# Mutating a minibinder against Cas6/Csy4

The target is the bacterial type I-F CRISPR-associated endoribonuclease Cas6/Csy4.

Target sequence: MNYFINIKLNPSKEIQENIWLNHLYTNFHKRLYDLKVDSIGVSFPKYRLKLGNVFRIHGSQTDLGMLQEVDWIKEPLKFCYISEISLVPDGVEYRTVSRIQTTMSQSKLKRLIKRGTIKDKDIKGYKAKLFQKSLDNPYVELTSMSNGQRHRRFIQFSKLQKNSIIGKFDTFGLSKIATVPWF

Starting binder sequence: SEEEEALPLIRILIKGPLDLQEIGRILKEIAERYPSSRFAKKAEKVIERMLNGDEEYYYLFRLERAREANQ

Structure prediction before any mutation:
């Protein structure tokens, strides 16, 4: 995991950052699924309030080479700068980038309200929890490859650490265990 | 200015409809990225009320912004 690719959204009024990232990440997931690899991770180095305008991909030189053999980004998402496969700098820190699952979604809450299966008091509580989640964690909206439905994937970042942890990444480039370089 | 940079976010809120998570993300961005704008303090208040399940304050905030947009 000593190499990376940066994909940075160019300053432009043609596409909003979150829309661009949603589509880019959907295409990235599809590419990883087709490659059948578990050794490619992702990070968001401009993360603060939102995930930011940089999508960074981590892996070996060989894995990143295979990733880039097909133009998976595709127009019109090419409002961005795509770096060459580059060596990770010395002296970087590490963290995990992982999915946080939730037991309640906006869609599930809408269905429960429509059916009348939850009490008015409980509706307020569920709405407050959904709202709180959007404040605590950034998310992307991804399209399911199997059914075409959109869903939110909330992203969690662990505390920075000095040492890397080797492990597997899912087909979204996320892991609760394996670290990515943070720089 | 921060006031001008926040206006596109205000327009998104006015245009709606938005779900709770999108509302939260936009209000947080206004409050944290544009703290000197005239919207930031009210956005913080709306966030506080929404965390207690009180959506009425958000709809009032949205109505006021829509009136201002119409002059």
């Amino acid at each position: 995991m000593n190499y990376f690719i940066n994909i940075k959204l160019n300053p432009s009024k043609e596409i909003q950052e979150n829309i661009w990232l949603n589509h880019l990440y959907t295409n990235f997931h599809k590419r990883l699924y087709d490659l059948k690899v578990d050794s490619i991770g992702v990070s968001f180095p401009k993360y603060r309030l939102k995930l930011g305008n940089v999508f960074r991909i981590h892996g070996s030189q060989t894995d990143l080479g295979m990733l880039q053999e097909v133009d998976w980004i595709k127009e019109p998402l090419k409002f961005c700068y795509i770096s060459e496969i580059s060596l990770v700098p010395d002296g970087v820190e590490y963290r995990t980038v992982s999915r946080i699952q939730t037991t309640m979604s906006q869609s599930k809450l809408k269905r429960l309200i429509k059916r009348g299966t939850i009490k008015d008091k409980d509706i307020k509580g569920y709405k407050a929890k959904l709202f709180q989640k959007s404040l605590d964690n950034p998310y992307v909206e991804l399209t399911s490859m199997s059914n075409g439905q959109r869903h939110r994937r909330f992203i969690q970042f662990s505390k920075l650490q000095k040492n890397s942890i080797i492990g597997k990444f899912d087909t979204f480039g996320l892991s609760k265990i394996a670290t990515v370089p943070w720089f | 200015s921060e006031e001008e940079e926040a206006l596109p976010l205000i327009r998104i809120l006015i245009k709606g409809p938005l779900d709770l998570q999108e509302i939260g993300r936009i209000l947080k961005e206004i409050a944290e990225r544009y703290p000197s704008s005239r919207f930031a303090k009210k956005a913080e208040k709306v966030i506080e009320r929404m965390l207690n399940g009180d959506e009425e304050y958000y709809y009032l905030f949205r109505l006021e912004r829509a009136r201002e947009a119409n002059q």

All structures and binding outcomes here are computed predictions, not measurements.

## Mutant 1: L51N

Binder L51, in helix 3, rests against target F131, Q132 and L135. What happens with asparagine in its place?

Result: Predicted affinity falls sharply, so the starting design remains the baseline. The mutant cannot be placed reliably on the target. A short, polar side chain probably covers this largely hydrophobic patch poorly.

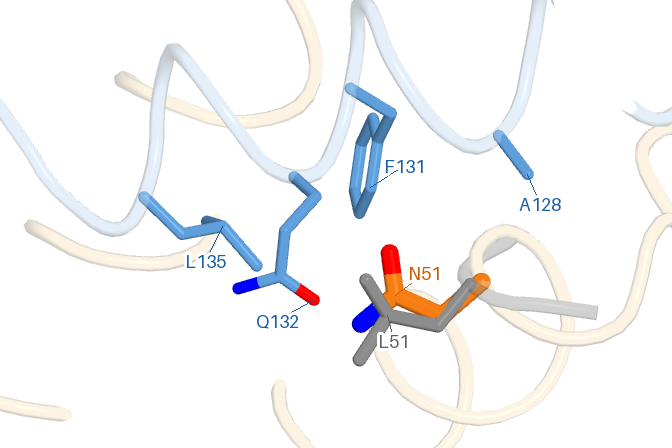
L51N overlaid on the baseline pose, with the old side chain gray, the new one orange, and target A128, F131, Q132 and L135 blue. Each close-up shows one of several predicted models, with close polar atoms joined by dashes; the discussion ignores those that don't recur across predictions.

## Mutant 2: D19L

Binder D19, in a loop, forms a salt bridge with target R152. How does leucine compare?

Result: Predicted affinity falls, and the baseline keeps D19. No dependable binding pose emerges, but leucine cannot pair with arginine's positive charge, which may explain the loss.

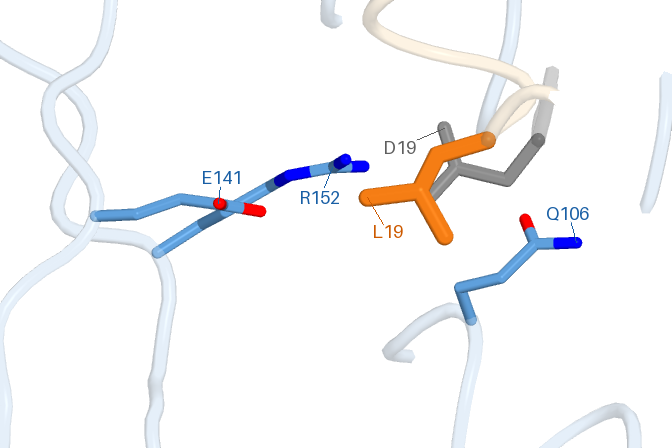
D19L overlaid on the baseline pose, near target Q106, E141 and R152.

## Mutant 3: E48K

Binder E48, in helix 3, makes no lasting contact with the target. What does reversing its charge do?

Result: Predicted affinity rises markedly, and E48K joins the baseline. K48 makes no lasting contact either. Elsewhere, binder Q21 gains hydrogen bonds to the backbone of target L130 and, through its own backbone, to target S134, while binder E22 approaches the like-charged target E141. The effect may be indirect or electrostatic; direct contacts do not explain it.

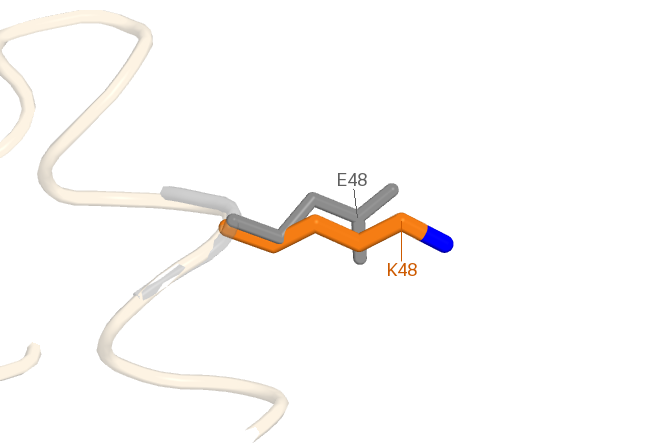
E48K, with no target residue near enough to show.

## Mutant 4: E29F

In the new baseline, binder E29 in helix 2 touches target L49 and forms a salt bridge with target K50. What follows from an aromatic ring here?

Result: Predicted affinity falls steeply, and E29 stays. F29 still meets target L49, but the salt bridge is gone, as is the contact of binder L27 with target F131. Binder R33 also nears the like-charged target R48. A new salt bridge from binder D54 to target K124 apparently cannot compensate.

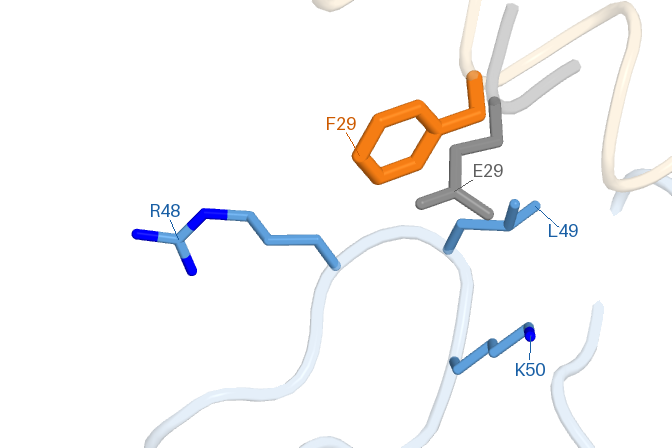
E29F beside target R48, L49 and K50.

## Mutant 5: Y59E

Binder Y59, in helix 4, has no persistent target contact. How does the design respond to glutamate?

Result: A large fall in predicted affinity leaves the baseline unchanged. E59 also stays clear of the target. Binder Q21 now touches target Y139 but loses the hydrogen bonds that arrived with E48K. Added negative charge or disturbed packing within the binder could be responsible, though the contacts cannot settle this.

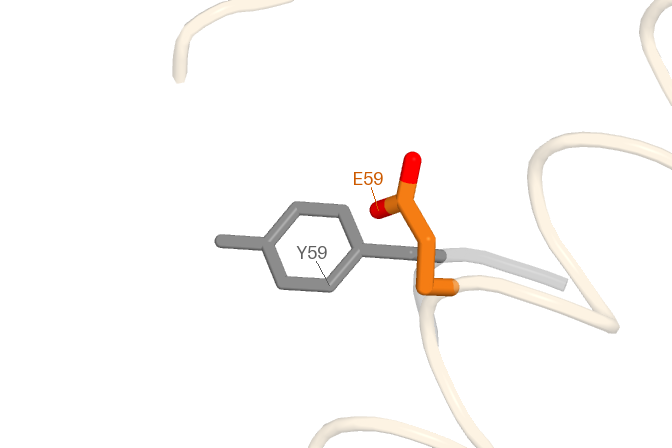
Y59E, with no target residue within drawing range.

## Mutant 6: Q21L

Binder Q21, in helix 2, nestles among target L130, S134, R152 and F154, with hydrogen bonds to S134, R152 and the L130 backbone. What does leucine do here?

Result: Predicted affinity falls far below the baseline, which retains Q21. L21 contacts target S134, L135, Y139, R152 and F154 but makes none of those hydrogen bonds, and neighbouring binder L20 loses its hold on target Q106, K127 and L130. These losses seem to outweigh new salt bridges elsewhere.

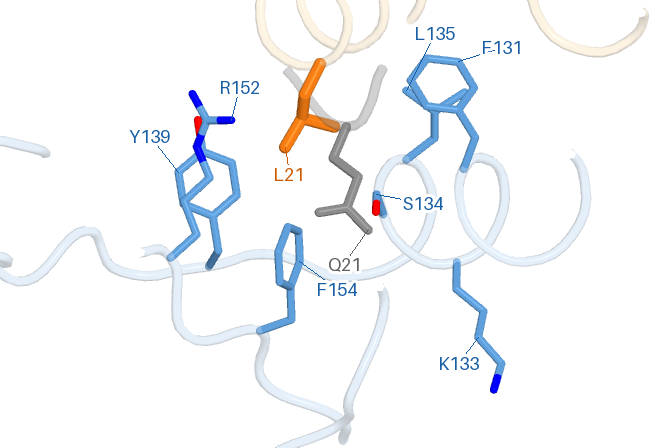
Q21L among target S134, L135, Y139, R152 and F154.

## Mutant 7: K28F

Binder K28, in helix 2, lies against target L49 and L135 and hydrogen-bonds to the L135 backbone. How does phenylalanine fare beside these leucines?

Result: The mutation is discarded, as predicted affinity falls heavily. F28 touches both leucines but cannot donate the hydrogen bond, and binder L27 loses contact with target F131. Lysine probably suits this site because it combines a hydrocarbon stem with a polar tip.

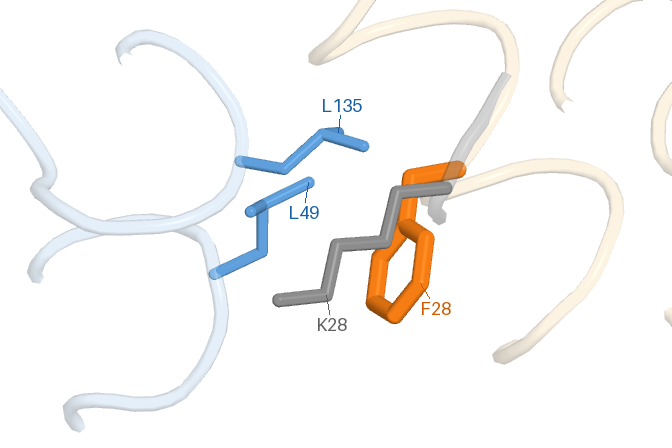
K28F next to target L49 and L135.

## Mutant 8: E29Q

Binder E29 rests on target L49 and pairs with target K50. What if glutamine, similar in shape but neutral, replaces it?

Result: Predicted affinity falls sharply, and the baseline stands. Q29 only grazes those target residues. Since size hardly changes, the negative charge is probably what holds this side chain in place.

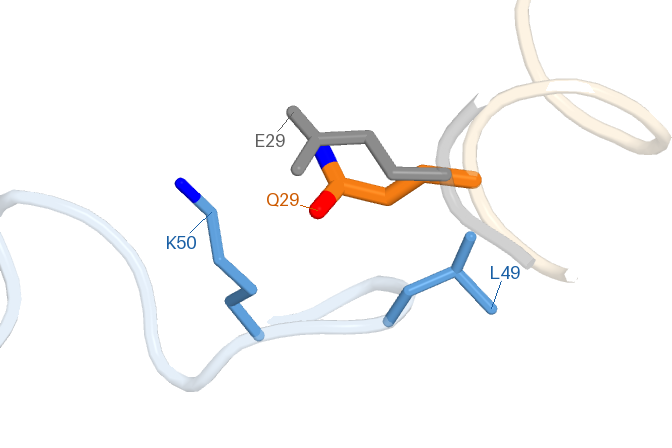
E29Q with target L49 and K50.

## Mutant 9: R25Y

Binder R25, in helix 2, contacts target K50 and Y139, hydrogen-bonding to both the backbone and side chain of Y139. What is the effect of tyrosine?

Result: R25 is kept, because predicted affinity falls a long way. Y25 retains only the contact with target K50, and binder Q21 loses its hydrogen bonds to target L130 and S134. A rigid ring likely cannot reproduce arginine's reach and array of donors.

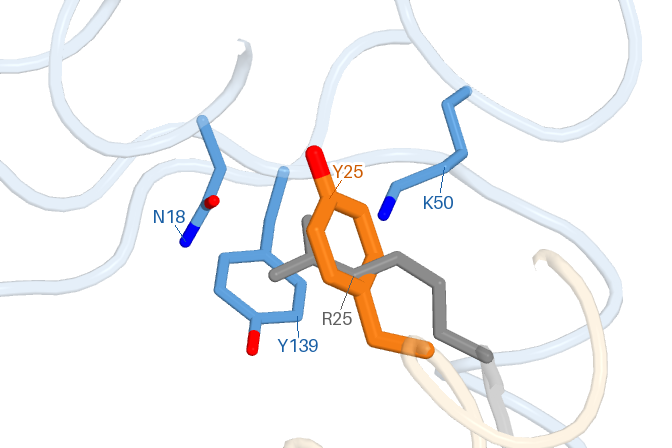
R25Y near target N18, K50 and Y139.

## Mutant 10: Q21H

Binder Q21 hydrogen-bonds to target L130, S134 and R152 and touches target F154. How does histidine, also polar, perform?

Result: Predicted affinity falls substantially, so glutamine remains. H21 sits against target S134, Y139 and F154 without those hydrogen bonds. Together with Q21L, this suggests that the site depends on the length and geometry of glutamine's amide.

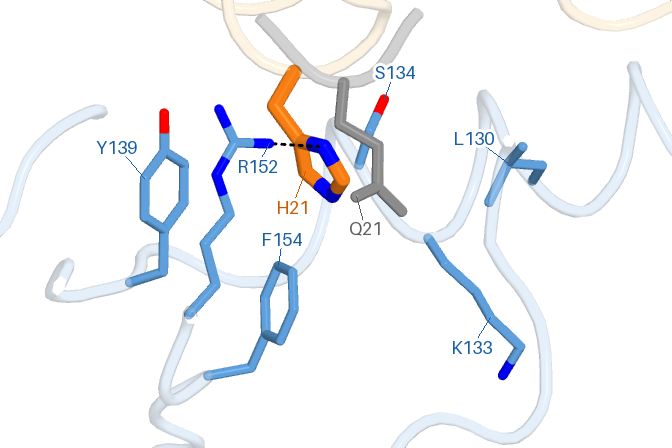
Q21H among target L130, S134, Y139, R152 and F154.

## Mutant 11: D19S

Binder D19 pairs with target R152 from its loop. What does a small, polar serine do instead?

Result: There is a steep fall in predicted affinity, and D19 stays. The bound arrangement is too uncertain to describe. Serine and leucine both remove the charge, pointing to the salt bridge as the likely requirement.

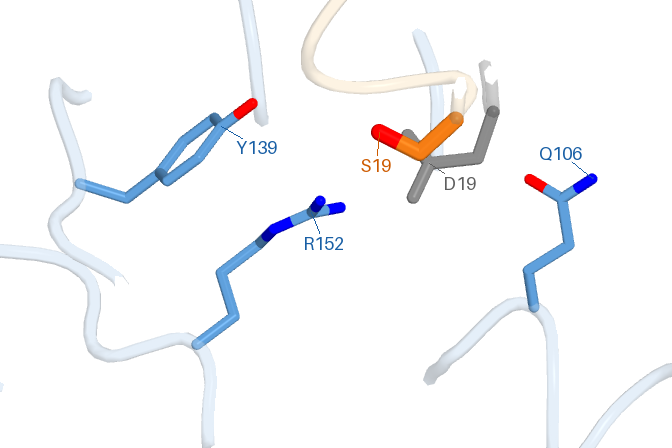
D19S overlaid on the baseline pose, near target Q106, Y139 and R152.

## Mutant 12: E29V

Binder E29 offers packing to target L49 and an opposite charge to target K50. Where does a compact valine leave the design?

Result: Predicted affinity falls greatly, and the baseline holds. V29 touches both residues but forms no salt bridge. With no contacts changing elsewhere, this strengthens the inference that all three mutations here suffer from losing the charge.

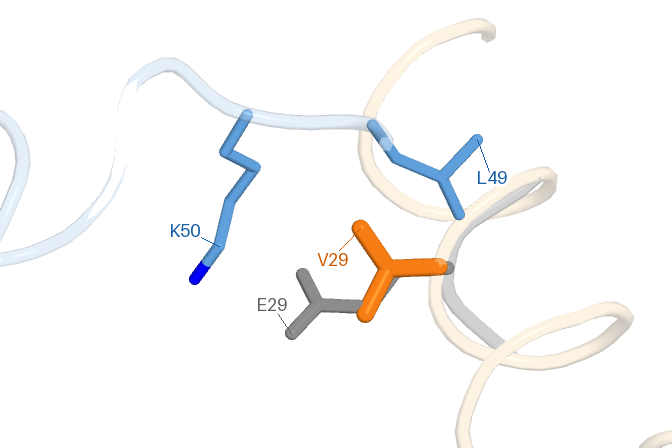
E29V beside target L49 and K50.

## Mutant 13: E32R

Binder E32, in helix 2, leans on target L49. What happens when it becomes arginine?

Result: Predicted affinity falls markedly, so E32 is retained. R32 still touches target L49, although binder E29 no longer does. That small change hardly explains the outcome; positive charge near target R48 and K50 may be unfavorable.

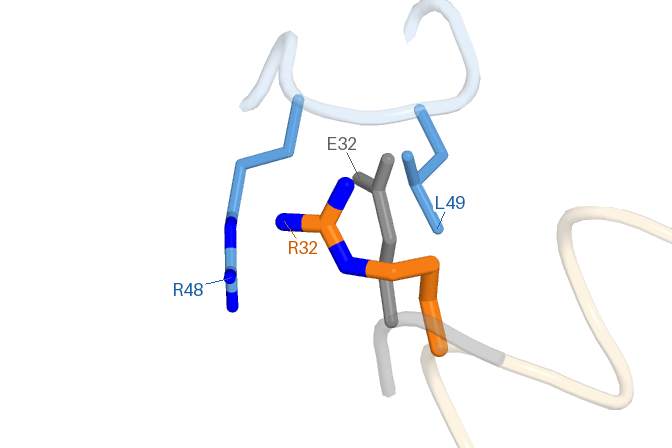
E32R next to target R48 and L49.

## Mutant 14: K28W

Binder K28 spans target L49 and L135 and bonds to the latter's backbone. How does tryptophan compare?

Result: The baseline keeps lysine, since predicted affinity falls sharply. No reliable pose is found. Like phenylalanine, tryptophan probably fails to replace lysine's hydrogen bond, and its bulk may add crowding.

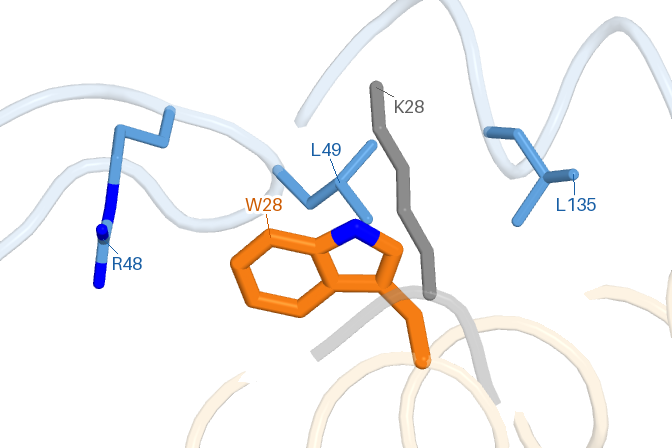
K28W overlaid on the baseline pose, near target R48, L49 and L135.

## Mutant 15: L51K

Binder L51 covers target F131, Q132 and L135. What does lysine do on this patch?

Result: Predicted affinity rises, and L51K joins the baseline. K51 keeps contact with target F131 and L135, and binder I47 now reaches L135 too, although the backbone of binder Q21 loses its bond to target S134. Unlike asparagine, lysine has a long hydrocarbon stem that plausibly preserves the packing. L51N lacks E48K, however, so that comparison is imperfect.

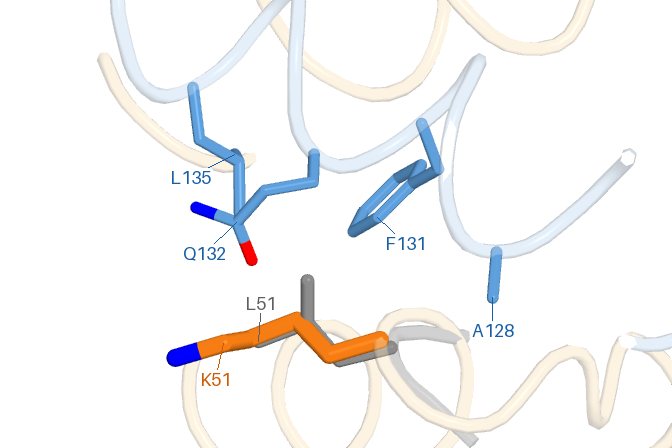
L51K with target A128, F131, Q132 and L135.

## The final design

The best design carries E48K and L51K, and its predicted affinity is far above that of the start, with a confidently modelled interface.

Final binder sequence: SEEEEALPLIRILIKGPLDLQEIGRILKEIAERYPSSRFAKKAEKVIKRMKNGDEEYYYLFRLERAREANQ

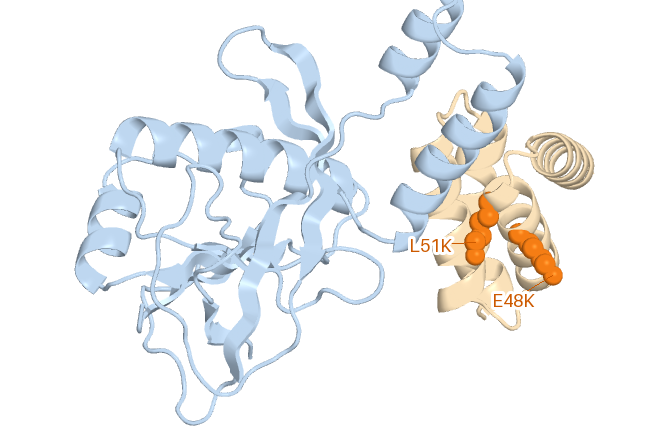
The final complex, with the target pale blue, the binder pale orange and the mutated side chains as orange spheres.

## What this target wants from a binder

The predictions favor specific polar contacts along binder helix 2 and the loop before it. Binder D19 and E29 supply acidic partners for target R152 and K50, respectively. Binder Q21 supplies an amide for target R152 and the L130 backbone, while binder R25 and K28 offer long, flexible donors that reach the target's backbone.

On helix 3, binder I47, M50 and K51 cover target F131 and L135, and position 51 appears to need a substantial hydrocarbon portion. Binder L20, R33 and E55 also contact the target but are untested. Lysine is favored at binder positions 48 and 51, yet positive charge does not help everywhere, as E32R shows.

The predictions argue against neutralizing binder D19 or E29, replacing Q21 with leucine or histidine, placing aromatic rings at 25 or 28, or putting asparagine at 51 or glutamate at 59. Positions outside the interface deserve attention too, since they can move predicted affinity strongly in either direction.